# Side-chain changes in a nanobody against a PIN domain protein

The surface covered by this nanobody lay on a bacterial PIN domain-containing protein and spanned helices and their adjoining loops. It combined a hydrophobic patch with several acidic side chains and a stretch of basic and polar ones.

Target sequence: MKLISSDTNVWIDFLTIDRLDLPFKLPLIYLMNHEAIYNELVEPKGLSKKLLDLGLQGTELFEEEFFLAEVYRQRYQKLSVFDSIALAIAKHRVIPLLTGDGALRKAAKKEGVEVIGTIKLLDMLFENQIVDQIEYVECLRLFLTHNGGFIRLPTDELLKRIDQFE

Starting nanobody: EVQLVESGGGVVQPGGSLRLSCAASGFTFSRYVMSWVRQAPGKGPEWVSSILPNGGFTYYADSVKGRFTISRDNSKNTLYLQMNSLRPEDTALYYCAREGFFGRGRYDKSSQGTLVTVSS

In silico complex, binder last:
Amino acid sequence: MKLISSDTNVWIDFLTIDRLDLPFKLPLIYLMNHEAIYNELVEPKGLSKKLLDLGLQGTELFEEEFFLAEVYRQRYQKLSVFDSIALAIAKHRVIPLLTGDGALRKAAKKEGVEVIGTIKLLDMLFENQIVDQIEYVECLRLFLTHNGGFIRLPTDELLKRIDQFE
Amino acid sequence: EVQLVESGGGVVQPGGSLRLSCAASGFTFSRYVMSWVRQAPGKGPEWVSSILPNGGFTYYADSVKGRFTISRDNSKNTLYLQMNSLRPEDTALYYCAREGFFGRGRYDKSSQGTLVTVSS
């Protein structure tokens, strides 16, 4: 069972297509700082409870992670405090970072932290035979339909994957 | 309408102290991470300090750690920055900002700023 440090954006993507259950069918344990769960996962109402019920795990910071988050907040002026915390957890525990945010992805790359985004997570669901081809394409089309609002995914990557099966 | 209004800037000698205040209105202040940011003449913005919504955790840039203290009073919708042992390099325009939700960028609202000048 592999640990993954999480920020908010990927959860919003899966929630928007009404498939928040899918990430939790992978053999992964999703970690998120306790304060971030209760302060960033406020919309829509009840999201934090739903994610905890599905298996999201809250974690307290180790002292080193607290100081590393300070370093990252200073080094990467575009990151929020909670972004910096998520990156610090991923770096310190030597685990991937789950994010769709461009600034956080760039910072993770500079820190040598592997990033997993929404589309990659859906690819993993297909590759692990948790969703079949029909369901995979359906999810891709739902992402495409809702793209441009709260979902901000690369349209070309969605279309490329859909085209592979049509 | 979201508003952030800061006060408390001025001219002070090296080694002196100042206390900045930031009054918030038009939003649920207690739900947001709040930050102080400064911008020295001819330089880009520099993050100074952040405080989590419940006030229990505070974060500082290396250049101010041990000298500055961020705090908040959620009952008064007010953010504070106590600045001690001020140095000439602390001279800057200081402003407060709230951090955005959902990775909406670092600061979705900022104040206008108050000038702090540290000189002999």
């Amino acid at each position: 069972m592999k640990l993954i440090s999480s920020d908010t954006n990927v959860w919003i993507d899966f929630l928007t297509i009404d498939r928040l259950d899918l990430p939790f069918k992978l053999p992964l344990i999703y970690l998120m700082n306790h304060e971030a769960i209760y302060n960033e996962l406020v919309e829509p109402k009840g999201l934090s409870k739903k994610l905890l019920d599905l298996g999201l795990q809250g974690t307290e910071l180790f002292e080193e992670e607290f100081f590393l988050a300070e370093v990252y907040r200073q080094r990467y002026q575009k990151l929020s405090v909670f972004d910096s915390i998520a990156l610090a957890i991923a770096k310190h525990r030597v685990i991937p970072l789950l994010t769709g945010d461009g600034a956080l992805r760039k910072a993770a790359k500079k820190e040598g932290v592997e990033v997993i985004g929404t589309i990659k997570l859906l690819d993993m669901l297909f590759e692990n035979q948790i969703v079949d081809q029909i369901e995979y394409v359906e999810c891709l089309r739902l992402f495409l339909t809702h793209n441009g609002g709260f979902i901000r995914l690369p349209t070309d990557e969605l279309l490329k994957r859909i085209d592979q099966f049509e | 309408e979201v508003q952030l209004v800061e006060s408390g800037g001025g001219v002070v000698q090296p080694g002196g102290s100042l206390r900045l205040s930031c009054a918030a209105s038009g939003f649920t202040f207690s739900r947001y991470v709040m930050s102080w940011v400064r911008q020295a003449p001819g330089k880009g913005p520099e993050w100074v300090s952040s405080i989590l919504p419940n006030g229990g955790f505070t974060y500082y840039a290396d250049s101010v750690k041990g000298r500055f203290t961020i705090s908040r009073d959620n009952s008064k919708n007010t953010l504070y920055l106590q600045m001690n042992s001020l140095r000439p390099e602390d001279t800057a325009l200081y402003y407060c900002a709230r951090e955005g939700f959902f990775g909406r960028g670092r600061y979705d609202k900022s104040s206008q700023g108050t000038l702090v000048t540290v000189s002999s």

All structures and binding effects described here were computed, and none was measured. Residues are numbered sequentially along each chain, not by an antibody scheme. Each variant was made from the best design so far, and its change was carried forward only where stated.

## Val33Glu

The binder's Val33, in the first binding loop, rested against the target's Val81 and Phe82. Changing it to glutamate was predicted to be highly detrimental to binding. No reliable complex emerged, probably because burying a charge against two hydrophobic side chains is costly.

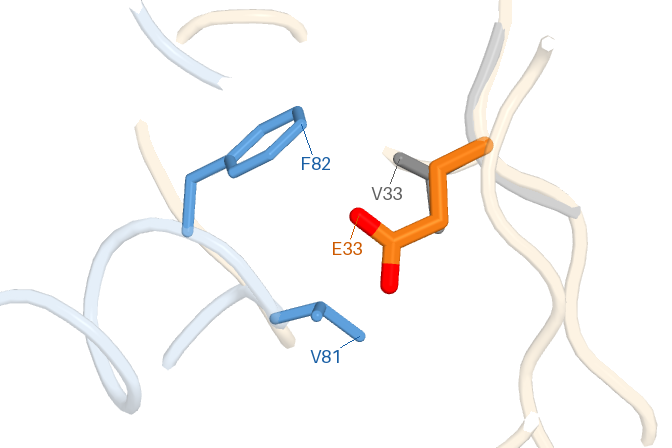
Val33Glu laid onto the earlier design's pose, with the old side chain gray, the new one orange and the target's Val81 and Phe82 blue. Dashes in these pictures mark polar contacts in a single prediction; the text counts only contacts that most of the models share.

## Gly55Ala

Gly55, in the binder's second loop, had no lasting contact with the target. Against the best design so far, the alanine variant won on predicted affinity and was carried forward. Alanine found no steady partner either, so contacts did not explain the gain, although it may have stiffened the loop.

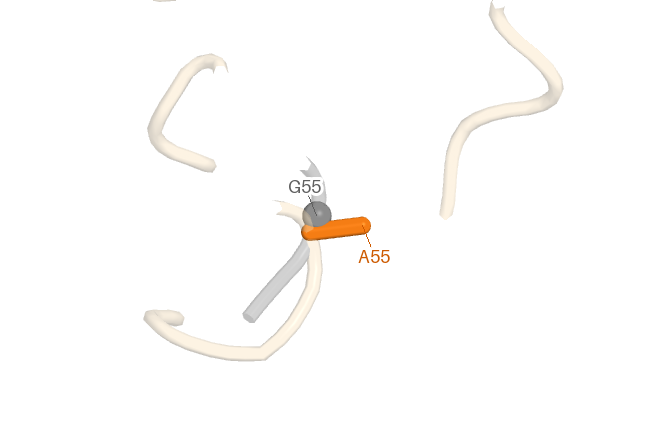
Gly55Ala, with no target residue near enough to be drawn.

## Glu99Asp

Glu99, at the base of the binder's third loop, formed a salt bridge with the target's Arg73, lay against Ser80 and Val81, and hydrogen-bonded to the Val81 backbone. Following the change to aspartate, the target was expected to be bound far more weakly. The nanobody could not be placed with confidence. Aspartate keeps the charge but is one carbon shorter, suggesting that reach mattered.

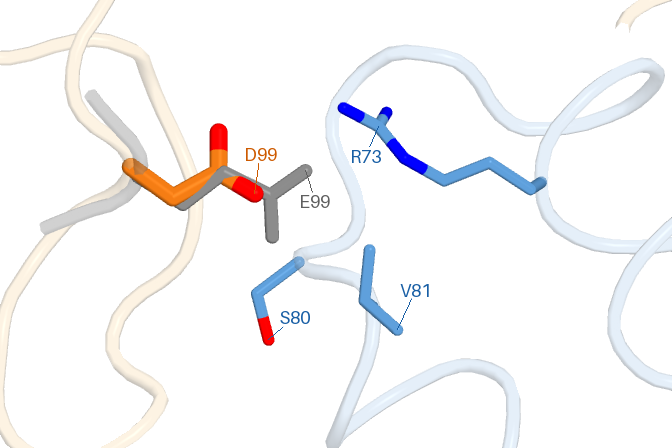
Glu99Asp with the target's Arg73, Ser80 and Val81.

## Gly103Trp

The binder's Gly103, in the third loop, only grazed the target's Arg152. The predicted consequence of putting tryptophan there was weakened binding. The new ring did lie against the target's Ile12 and Phe150, but those contacts may not have repaid the loss of glycine's backbone freedom.

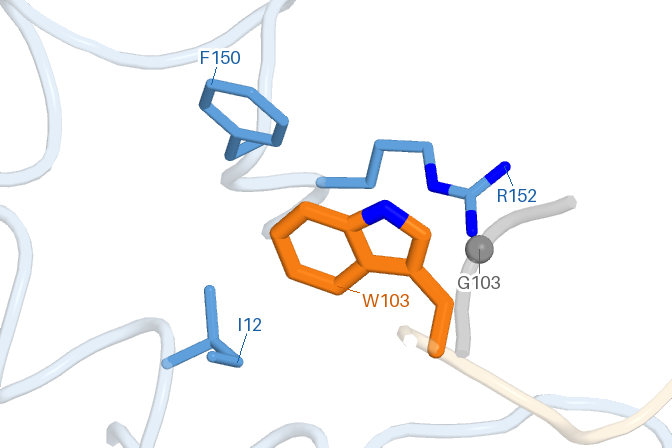
Gly103Trp with the target's Ile12, Phe150 and Arg152.

## Arg31Lys

Arg31, in the binder's first loop, leaned on the target's Val42. Lysine in its place was predicted to be detrimental to binding. It merely brushed the target's Asn39 and Val42, so a positive charge alone apparently could not replace arginine.

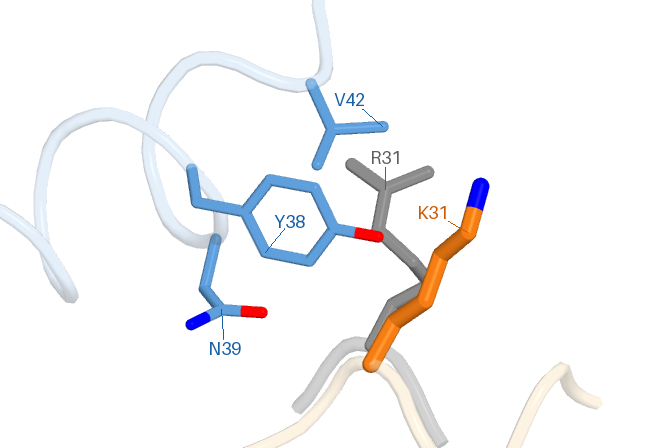
Arg31Lys with the target's Tyr38, Asn39 and Val42.

## Tyr59Gly

The binder's Tyr59, on the strand after the second loop, nestled against the target's Phe66, Glu70 and Val81. The glycine variant lost heavily to the best design so far on predicted affinity. It gave no convincing bound arrangement, probably because removing the ring emptied a largely hydrophobic part of the interface.

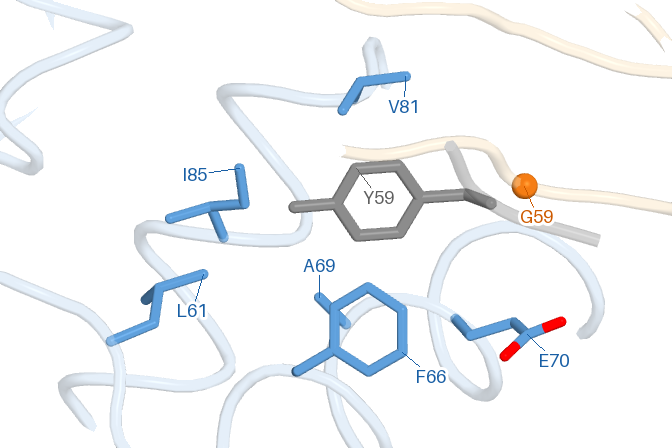
Tyr59Gly with the target's Leu61, Phe66, Ala69, Glu70, Val81 and Ile85.

## Tyr107Ala

Tyr107, late in the binder's third loop, hydrogen-bonded to the target's Arg73. After the change to alanine, the target was expected to be bound less well. Alanine made no persistent contact, and although the binder's Phe102 gained packing against the target's Glu43, this apparently did not make up for the missing tyrosine.

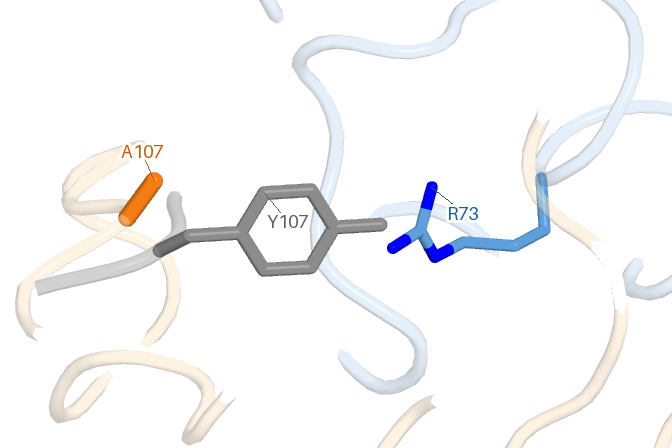
Tyr107Ala with the target's Arg73.

## Arg31Gln

The binder's Arg31, which touched the target's Val42, was next changed to uncharged glutamine. The computed result was roughly preserved binding, and arginine stayed. Glutamine only skimmed the target's Asn39, while the binder's Phe102 again picked up the target's Glu43. Charge seemed dispensable here, though the contacts did not clearly explain why glutamine fared better than lysine.

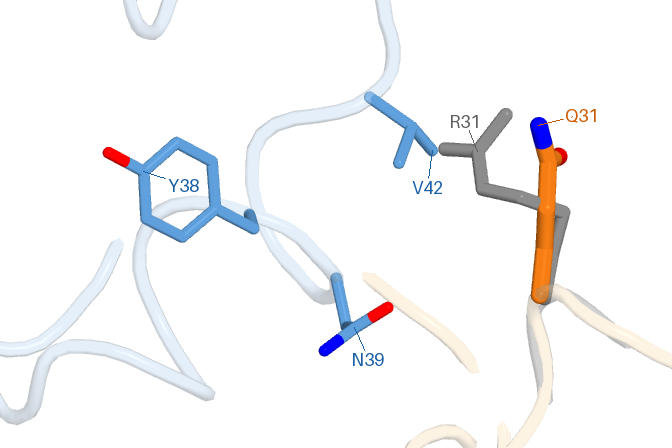
Arg31Gln with the target's Tyr38, Asn39 and Val42.

## Gly103Ala

Alanine added just a methyl group to the binder's Gly103, which sat at the edge of contact with the target's Arg152. This change was predicted to harm binding. Alanine held no steady contact. With both a small and a large replacement faring worse, the loop probably needed a shape that glycine adopts most easily.

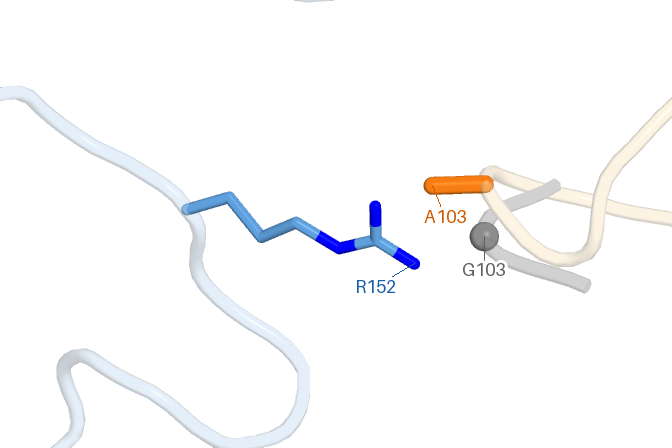
Gly103Ala with the target's Arg152.

## Arg106Leu

Arg106, in the binder's third loop, lay along the target's Lys78, Leu79 and Ser80. The leucine variant beat the best design so far on predicted affinity and was kept. Leucine settled against the target's Arg73, Lys78 and Ser80. It plausibly supplied nonpolar packing while removing a positive charge from an already positive neighborhood.

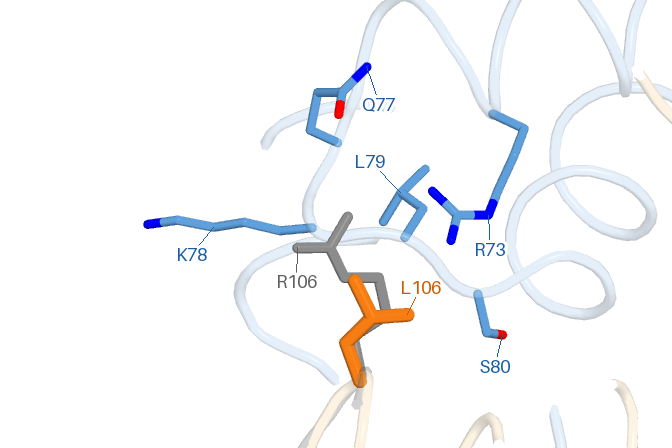
Arg106Leu with the target's Arg73, Gln77, Lys78, Leu79 and Ser80.

## Phe102Gly

The binder's Phe102, also in the third loop, covered the target's Thr8, Asn9 and Ile12. With glycine there, the target was expected to be bound far less well. No dependable complex was found, suggesting that the ring anchored the loop to this helix.

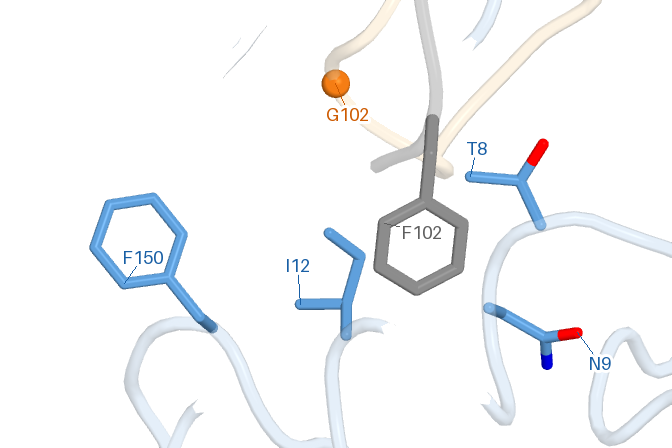
Phe102Gly laid onto the earlier design's pose, with the target's Thr8, Asn9, Ile12 and Phe150.

## Glu99Pro

Proline replaced the binder's Glu99, the partner of the target's Arg73, Ser80 and Val81. The predicted consequence was greatly weakened binding. The nanobody's placement became uncertain. Proline can form neither the salt bridge nor the side-chain hydrogen bond, and it may also have distorted the loop.

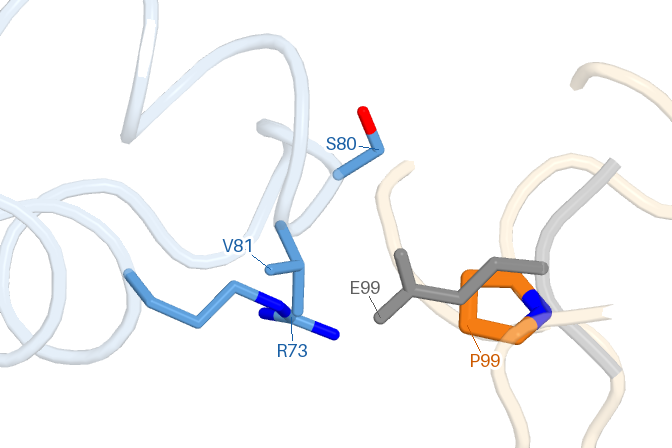
Glu99Pro laid onto the earlier design's pose, with the target's Arg73, Ser80 and Val81.

## Tyr107Phe

Changing the binder's Tyr107, hydrogen-bonded to the target's Arg73, to phenylalanine removed only a hydroxyl. This was predicted to be detrimental to binding. The remaining ring scarcely reached Arg73. Together with the alanine variant, this pointed to the hydroxyl as an important part of the side chain.

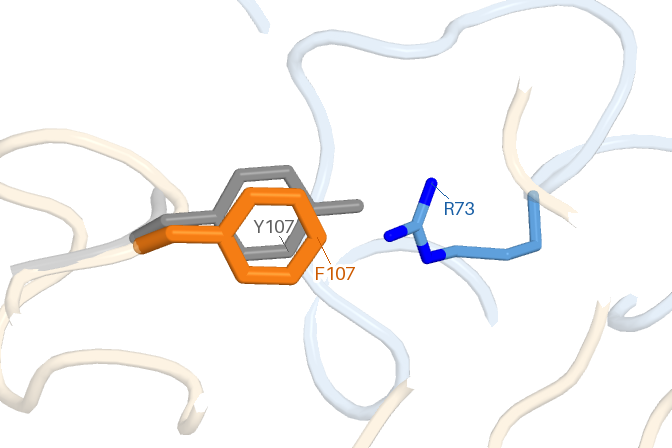
Tyr107Phe with the target's Arg73.

## Leu106Tyr

The binder's Leu106 sat against the target's Arg73, Lys78 and Ser80. Against the best design so far, the tyrosine variant lost on predicted affinity by a wide margin. It yielded no trustworthy complex, perhaps because the long, rigid ring did not fit where leucine had.

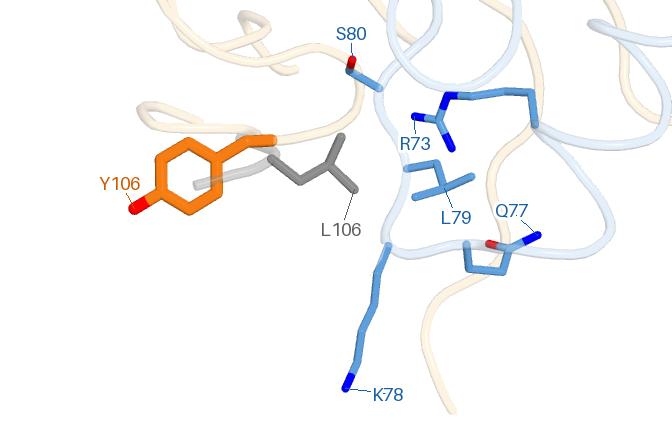
Leu106Tyr laid onto the earlier design's pose, with the target's Arg73, Gln77, Lys78, Leu79 and Ser80.

## Ser35Ile

Ser35, on the strand after the binder's first loop, made only glancing contact with the target's Arg73. Following the change to isoleucine, the target was expected to be bound much more weakly. No bound position could be assigned confidently. So faint a contact hardly explained the loss, but the bulkier, branched side chain may have crowded the residues around Arg73.

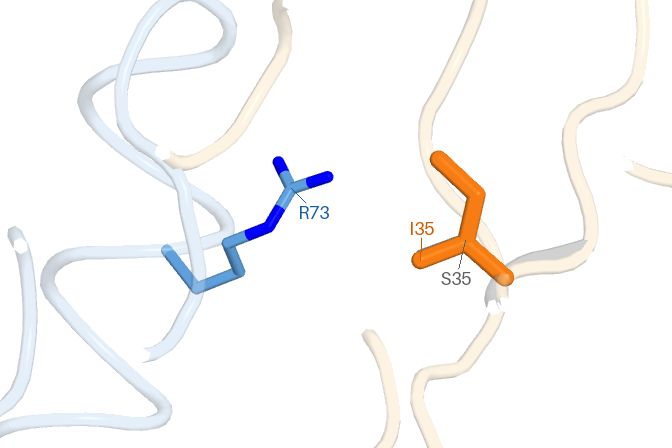
Ser35Ile laid onto the earlier design's pose, with the target's Arg73.

## Phe101Arg

Phe101, in the binder's third loop, rested on the target's Val42. The predicted consequence of changing it to arginine was strengthened binding, and the change was carried forward. Arginine kept that contact and added a hydrogen bond to the backbone of the target's Asn39, while the binder's Arg31 lost its packing on Val42. The gain probably came from pairing a nonpolar stem with a hydrogen-bonding tip.

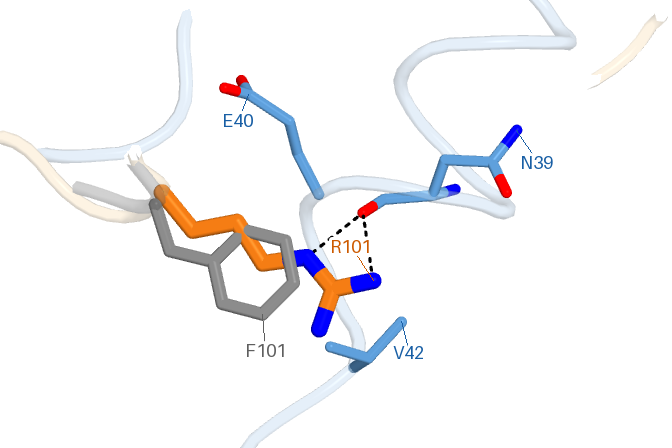
Phe101Arg with the target's Asn39, Glu40 and Val42.

## Leu106Arg

The binder's Leu106, now touching the target's Lys78 and Ser80, was changed back to arginine. Applied to this binder, the reversal was predicted to be detrimental to binding. Arginine only brushed Lys78. Elsewhere, the binder's Asn54 gained a hydrogen bond to the target's Glu35, and the binder's Trp47 lost its backbone hydrogen bond to the target's Gln77. Repulsion between like charges again offered a likely reason.

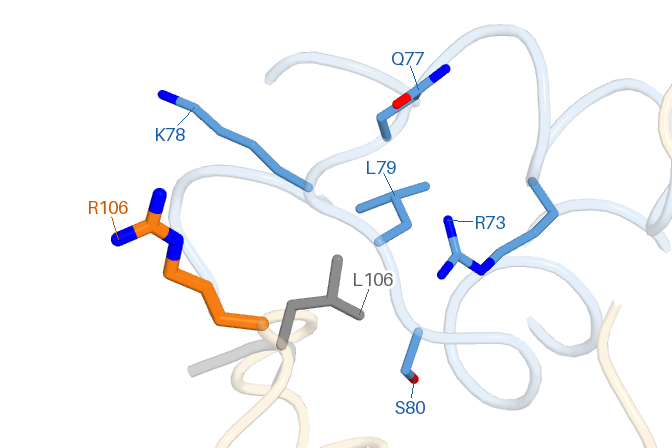
Leu106Arg with the target's Arg73, Gln77, Lys78, Leu79 and Ser80.

## The final design

The best design overall carried Gly55Ala, Phe101Arg and Arg106Leu. It was predicted to bind far better than the starting nanobody, and its interface was modelled with confidence.

Final nanobody: EVQLVESGGGVVQPGGSLRLSCAASGFTFSRYVMSWVRQAPGKGPEWVSSILPNAGFTYYADSVKGRFTISRDNSKNTLYLQMNSLRPEDTALYYCAREGRFGRGLYDKSSQGTLVTVSS

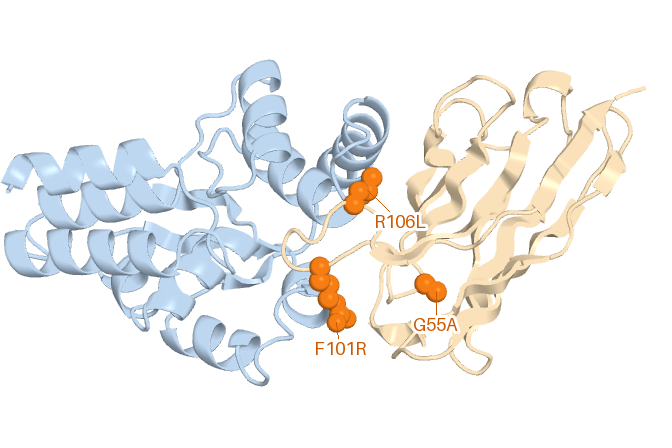
The whole final complex, with the target pale blue, the binder pale orange and the side chains that differ from the start as orange spheres.

## What this target wants from a binder

The predictions favored hydrophobic anchors at three binder positions: Val33 on the target's Val81 and Phe82, Tyr59 on its Phe66 and Val81, and Phe102 on its Ile12. Around the target's Arg73 they favored precise polar partners, namely the full length of the binder's Glu99 and the hydroxyl of its Tyr107.

Elsewhere on the binder, they preferred leucine at 106, beside the target's basic stretch, and arginine at 101, within reach of the target's Asn39 backbone. Small residues did best at the remaining sensitive positions, with serine at 35, alanine at 55 and glycine at 103. Position 31 accepted arginine or glutamine more readily than lysine.

The predictions argued against placing a negative charge on the hydrophobic patch, stripping the aromatic anchors, shortening the acid at 99, adding bulk at 35 or 103, and putting either a positive charge or a large ring at 106.